The starting design was a 64-residue helical minibinder, modelled with its first helix lying against helices of the tail assembly protein Gp24 from Mycobacterium phage L5.

Target sequence: MTNVFTIDAFREEVKKKYAPVLIGLSDDVTVELKPLLKLGQKAREAVVEVFKEFADIPDLEEDDDDELVDEYSLQVCDIIAKAFRLIATKPKKLIAALDEEPDPRIRAELYAAVLNTWKRETQLGEAAPSPS

Starting binder: MKLFGFDKVEILRFVSLLYAEVNDDATNEEVRDFMSDIISKVKNEKTKKKLSEYFSEFIEKFEQ

In silico complex, binder last:
Amino acid sequence: MTNVFTIDAFREEVKKKYAPVLIGLSDDVTVELKPLLKLGQKAREAVVEVFKEFADIPDLEEDDDDELVDEYSLQVCDIIAKAFRLIATKPKKLIAALDEEPDPRIRAELYAAVLNTWKRETQLGEAAPSPS
Amino acid sequence: MKLFGFDKVEILRFVSLLYAEVNDDATNEEVRDFMSDIISKVKNEKTKKKLSEYFSEFIEKFEQ
């Protein structure tokens, strides 16, 4: 059997680069995260600068108490929220839904989960046509 | 020490890929300067070391 690449397979691979990431908040409420290719150049540059801000957050130390861990967690949320304001179609709804979690540590993990999904689905820079 | 599902080193590695994608006309020197700037901002020596190792491999590949 011969391996044949089709125009439809190429079309689907190209469309993945333009597809939004869909985040369900509750009951049929969905927020879209724009793929990198749908951001304008200024927004793309701003996302780079926002991610650089993680370099400025001091790392947690092994002996840091709960208050320092909570402060670190809230700093993480603040930076990721800036990214959502640049990439999400309804950033206020997304942020409000995530901020319903009162525990700063859990809240930061939720923020990170959404951001990591966007990072993973963006497929930065190395995509080849997929057989599926 | 780190939040579950959040890895500062991984995100900073991702930002170097993002920088190169956003600035497709960047020179090798501009990419190196961007990465050096990131390393200079990081205070934790273990984190600096991990980033330096990644960026050294990337810079070597980029200069070839």
């Amino acid at each position: 059997m011969t391996n044949v690449f089709t125009i439809d397979a190429f079309r689907e691979e190209v469309k993945k680069k333009y597809a939004p990431v869909l985040i369900g908040l509750s009951d049929d409420v969905t927020v879209e995260l724009k793929p990198l290719l749908k951001l304008g150049q200024k927004a793309r540059e701003a996302v780079v600068e926002v991610f650089k801000e993680f370099a400025d957050i001091p790392d947690l130390e092994e002996d840091d108490d709960d208050e320092l861990v909570d402060e670190y967690s809230l700093q993480v949320c603040d930076i990721i929220a800036k990214a959502f304001r640049l990439i999400a179609t309804k950033p206020k709804k997304l942020i409000a839904a995530l901020d319903e979690e009162p525990d700063p540590r859990i809240r930061a993990e939720l923020y990170a989960a959404v951001l990591n999904t966007w990072k993973r689905e963006t497929q930065l820079g190395e995509a080849a046509p997929s057989p599926s | 020490m780190k939040l579950f599902g959040f890895d500062k080193v991984e995100i900073l590695r991702f930002v170097s890929l993002l920088y190169a994608e956003v600035n497709d006309d960047a020179t090798n020197e501009e990419v190196r300067d961007f990465m050096s700037d990131i390393i200079s901002k990081v205070k934790n020596e273990k984190t600096k070391k991990k980033l330096s190792e990644y960026f050294s491999e990337f810079i070597e590949k980029f200069e070839q």

Every structure and binding outcome here came from computation, not experiment.

The binder's I11, L12, F14, V15 and L18 covered a largely hydrophobic target surface that included V48, F51, F54 and L124. From the binder's opening loop, L3 and F6 reached target Y72, while binder K8, E10 and D37 formed salt bridges with target D59, K119 and K52, respectively. Each candidate changed the best binder so far, called the parent sequence, and was compared with it.

## Candidate 1: G5I, Y19D

G5I with Y19D came out far behind in the prediction. Binder G5 had made a backbone hydrogen bond to target N116, and binder Y19 had rested on target V48. The candidate could not be placed reliably, so its contacts were unknown. Isoleucine may have strained the loop, or aspartate may have suited the nonpolar valine poorly.

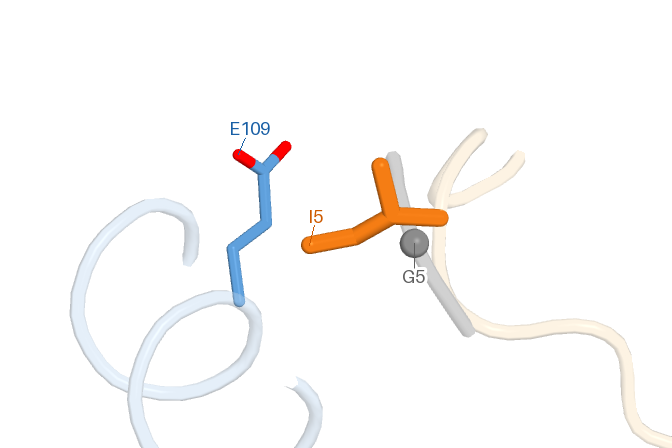
G5I is shown near target E109, with the old side chain gray, the new one orange and target residues blue. Only one of the repeated predictions is pictured each time, with dashes for its possible hydrogen bonds; a bond that most other predictions lack is treated as absent in the text.

## Candidate 2: M1R, F4P, V15A

Together, M1R, F4P and V15A were predicted to improve binding, and this became the parent sequence. Binder P4 settled against target E109, which phenylalanine had only grazed, while position 1 stayed peripheral. In the first helix, A15 kept target F51 but gave up V48. Proline may have steadied the loop, and alanine may have eased the helix's fit, but no change was tested alone.

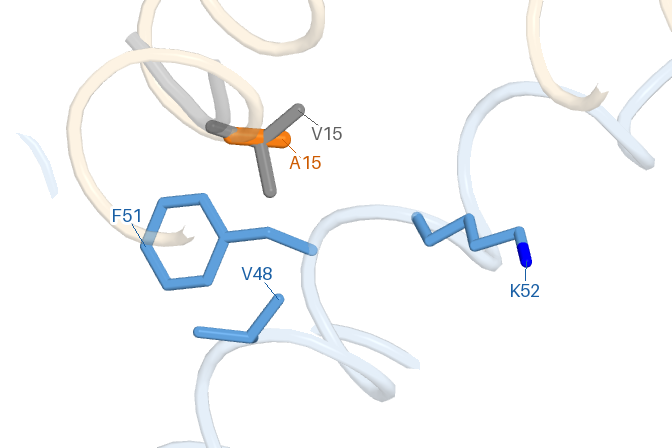
V15A is shown with target V48, F51 and K52.

## Candidate 3: L17K, K49R

L17K and K49R were predicted to be tolerated, without gain, and were not kept. Binder position 17 traded a nonpolar contact with target L124 for a salt bridge to E126. Binder F14, L18 and E21 also lost target L124, so lost packing may have cancelled the new charge pair. Position 49, in the third helix, had no lasting target contact either way.

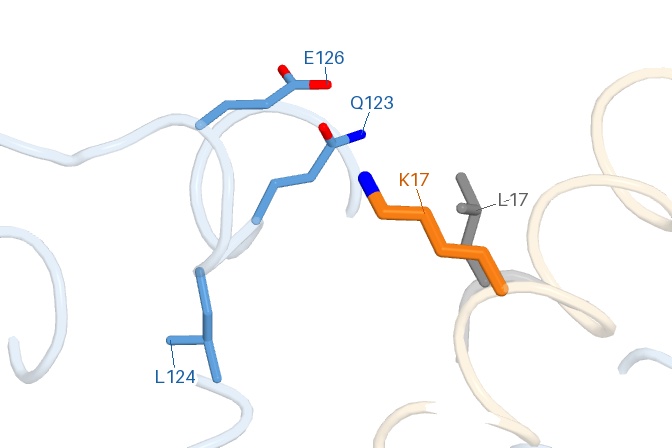
L17K is shown with target Q123, L124 and E126.

## Candidate 4: A15F, V22Q

With A15F and V22Q, the binder was predicted to bind far more weakly. Its F15 reached target V47, F51 and W118. Its Q22 hydrogen-bonded to target R44, but lacked valine's backbone bond to Q41 and contacts with E45 and V48. The bulky ring may have displaced the helix despite touching more residues, or glutamine may have seated the helix end less well.

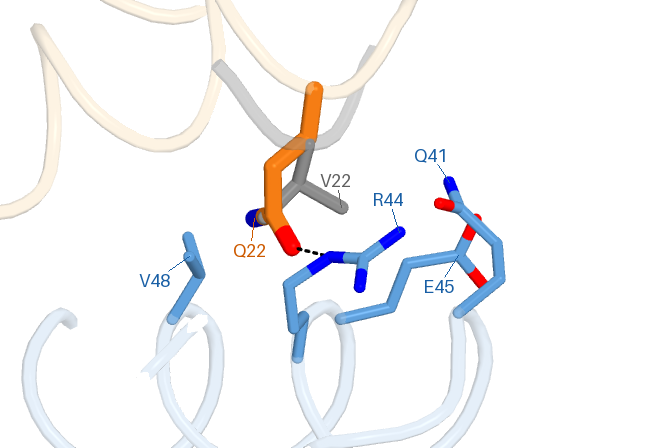
V22Q is shown with target Q41, R44, E45 and V48.

## Candidate 5: R1N, F58S

R1N and F58S left the prediction essentially level, and the parent sequence stood. Binder position 1 lost its faint touch on target L60 and E62, while neighbouring binder K2 picked up E62. Position 58, in the third helix, had no stable target partner before or after. Both changed sites appeared to contribute little to the interface.

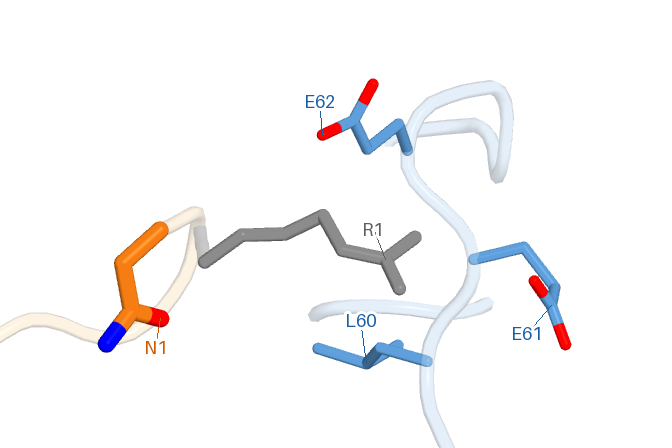
R1N is shown with target L60, E61 and E62.

## Candidate 6: K41R, T47K

The pair K41R and T47K came out neither ahead nor behind in the prediction and was dropped. In the binder's second helix, R41 preserved the contact with target A55 and the salt bridge to D56, but lay near the target's positive K52. Binder K47 replaced a hydrogen bond to target D59 with a salt bridge. Added attraction and repulsion may have balanced.

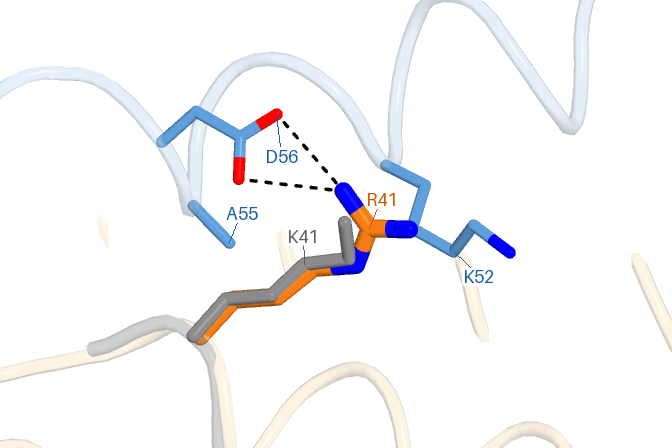
K41R is shown with target K52, A55 and D56.

## Candidate 7: K8M, F14D

Predicted binding hardly moved with K8M and F14D, so neither was carried forward. Binder M8 gave up the salt bridge to target D59 but lay along F54, I57, D59 and Y72. Binder D14 lost target W118, T122 and L124, kept F51, and paired with K119 in place of binder E10. These new interactions may have compensated for the missing ring.

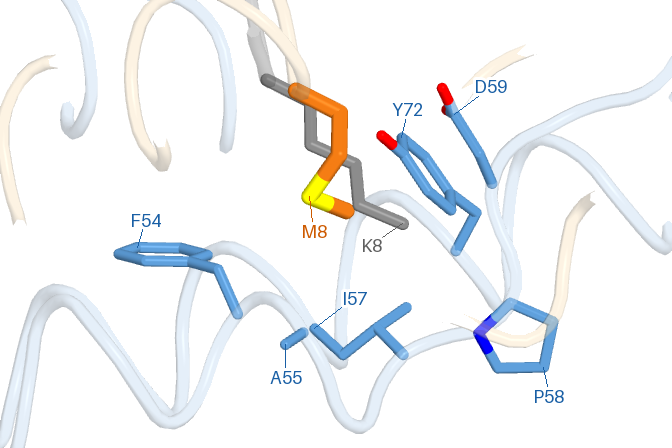
K8M is shown with target F54, A55, I57, D59 and Y72.

## Candidate 8: F14Y, F34E

Combining F14Y and F34E was predicted to be severely damaging. Binder Y14 retained most of phenylalanine's partners. In the second helix, F34 had covered target V48 and K52; glutamate formed a salt bridge with K52, but left V48 and approached the target's negative E49. Lost hydrophobic cover and repulsion offered the likelier explanation, though tyrosine could not be cleared.

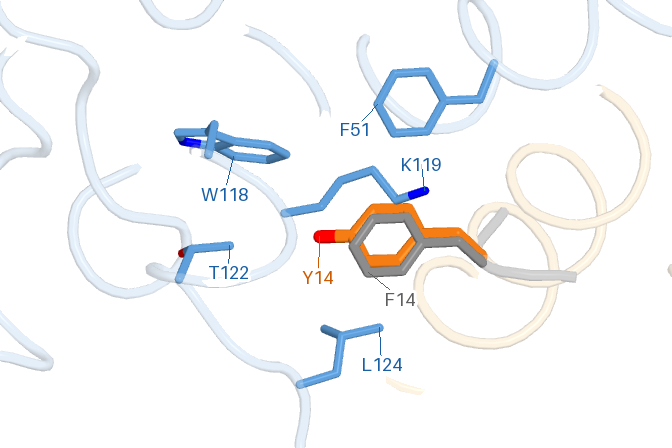
F14Y is shown with target F51, W118, K119, T122 and L124.

## Candidate 9: P4V, K41Y

P4V and K41Y were predicted to impair binding. Binder V4 only brushed target E109, where proline had sat closely, and binder Y41 kept target A55 but lost the salt bridge to D56. A looser loop, the missing charge or both could have been responsible.

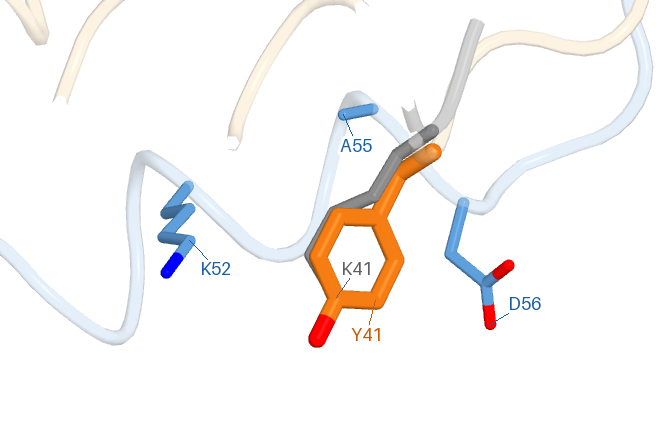
K41Y is shown with target K52, A55 and D56.

## Candidate 10: F14L, V22K, K41Y

The candidate carrying F14L, V22K and K41Y fell far behind in the prediction. Binder L14 held target F51 and K119 but no longer reached W118, T122 or L124. Binder K22 retained only target R44, and Y41 again lacked the bridge to target D56. Contacts thinned at every changed site, so the cost may have been shared.

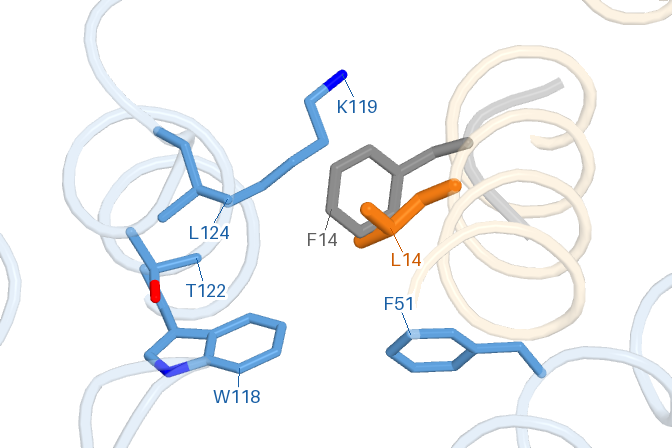
F14L is shown with target F51, W118, K119, T122 and L124.

## Candidate 11: R1N, L17F, V42F

R1N, L17F and V42F gave a binder predicted to bind much more weakly. Its N1 hydrogen-bonded to the backbone of target E62, its F17 kept target L124, and its F42, in a loop, touched target D59 as well as A55. These contacts did not explain the drop. Since R1N had been tolerated in candidate 5, the larger rings were more suspect, perhaps because they shifted the binder.

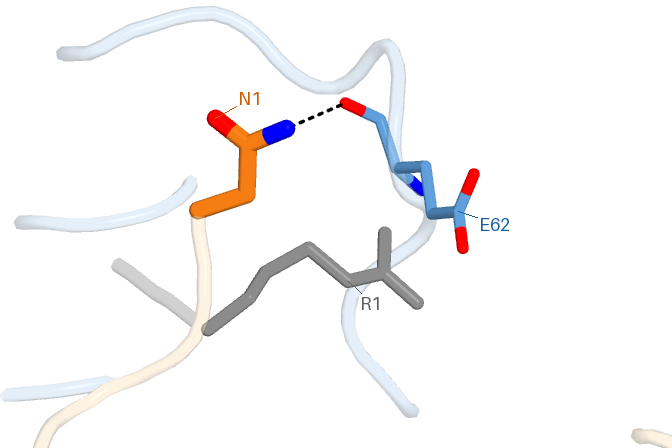
R1N is shown near target E62, with the old binder laid onto the new pose.

## Candidate 12: I11M, N23Y

I11M and N23Y came out ahead in the prediction, and both entered the parent sequence. Binder M11 kept target F51 and F54 and extended to L115 and K119. Just past the first helix, Y23 leaned on target E45, which asparagine had scarcely reached. Flexible, unbranched methionine plausibly filled the hydrophobic site better, and the ring added surface at the rim, though their shares were not separated.

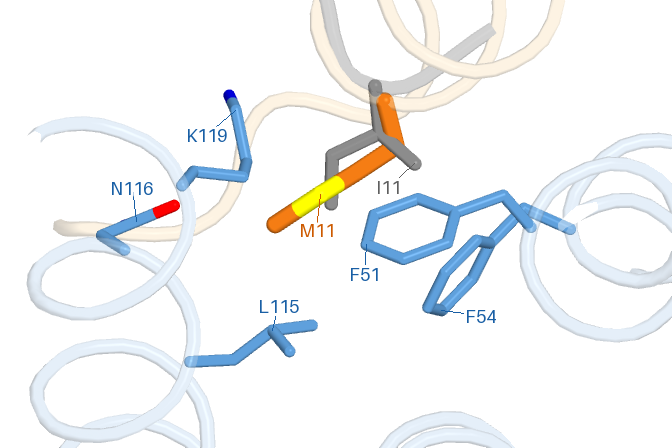
I11M is shown with target F51, F54, L115, N116 and K119.

## Candidate 13: L17K, Y23F, S36E

L17K, Y23F and S36E were predicted to be tolerated, leaving the parent sequence in place. Binder K17 again paired with target E126, this time retaining L124, while binder K41 lost its bridge to target D56. Binder F23 still met target E45, suggesting that the tyrosine hydroxyl was dispensable. Position 36, in the second helix, stayed out of regular contact.

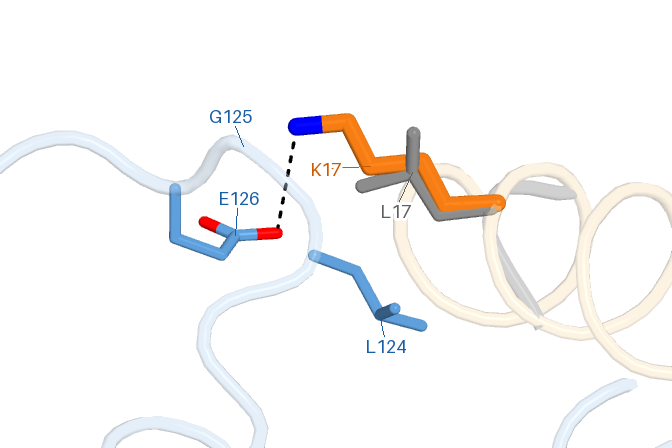
L17K is shown with target L124, G125 and E126.

## Candidate 14: L3W, L12W, L17Y

The changes L3W, L12W and L17Y were predicted to impair binding greatly. Binder W3 added target V76 and E109, binder W12 hydrogen-bonded to the backbone of target F51, and binder Y17 moved from target L124 and G125 to A128 and P129. Meanwhile, binder P4, G5 and F6 lost target E109, N116 and Y72, respectively. The added bulk may have pushed the opening loop out of place.

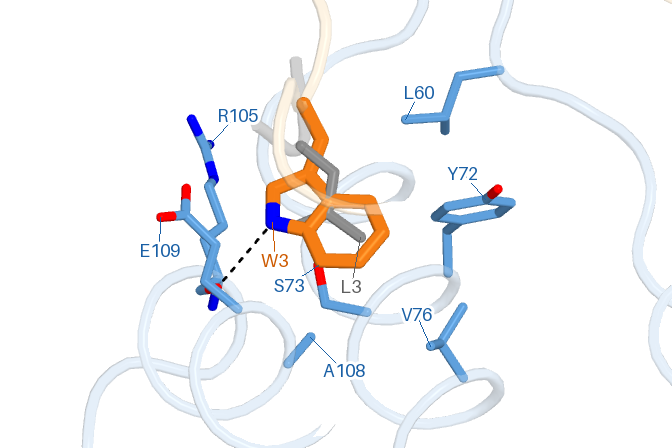
L3W is shown with target Y72, V76, R105, A108 and E109.

## Candidate 15: R1Q, R13E

R1Q with R13E was predicted to be slightly advantageous, and both were kept. Neither binder position held a consistent target contact before or after, and binder E10, F14 and L18 lost target K119, W118 and V48, respectively. The contacts therefore did not account for the small gain.

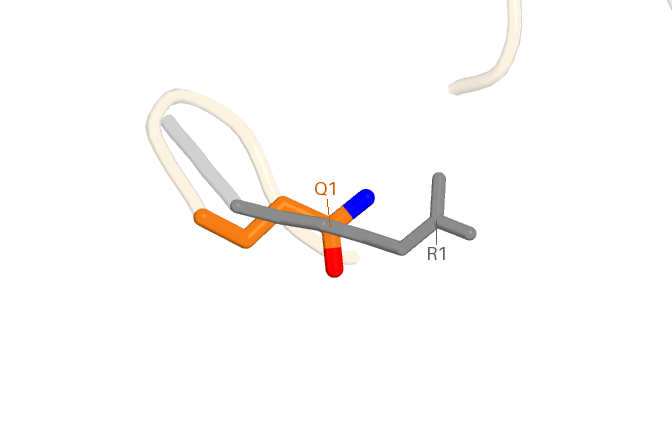
R1Q is shown with no target residue close enough to draw.

## The resulting design

Candidate 15 was the best overall and was predicted to bind far more tightly than the starting design, from which it differed by M1Q, F4P, I11M, R13E, V15A and N23Y.

Final binder: QKLPGFDKVEMLEFASLLYAEVYDDATNEEVRDFMSDIISKVKNEKTKKKLSEYFSEFIEKFEQ

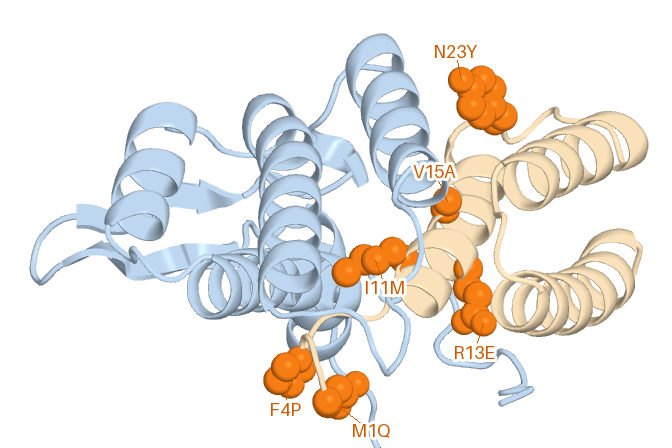
The final complex is shown with the target pale blue, the binder pale orange and side chains that differ from the start as orange spheres.

Against Gp24, the predictions favored a hydrophobic helix face of well-matched sizes over target F51, F54 and L124: methionine at binder position 11, leucines at 12 and 18, phenylalanine at 14 and a small alanine at 15. Aspartate at 14 was tolerated alongside K8M. The favored opening loop had leucine at 3, proline at 4, glycine at 5 and phenylalanine at 6. Near target E45 and V48, the best designs had valine at binder position 22, an aromatic ring at 23 and phenylalanine at 34.

Around this core, the predictions favored complementary charge, with binder K8 near target D59, binder D37 near target K52 and a positive side chain at binder position 41. Binder positions 1, 36, 49 and 58 accepted polar replacements, and 17 accepted lysine. The changes to avoid, all judged only in combinations, were large aromatics at binder positions 3, 12, 15, 17, 41 or 42, branched residues at 4 or 5, long polar side chains at 22, and acids at 19 or 34, beside target V48.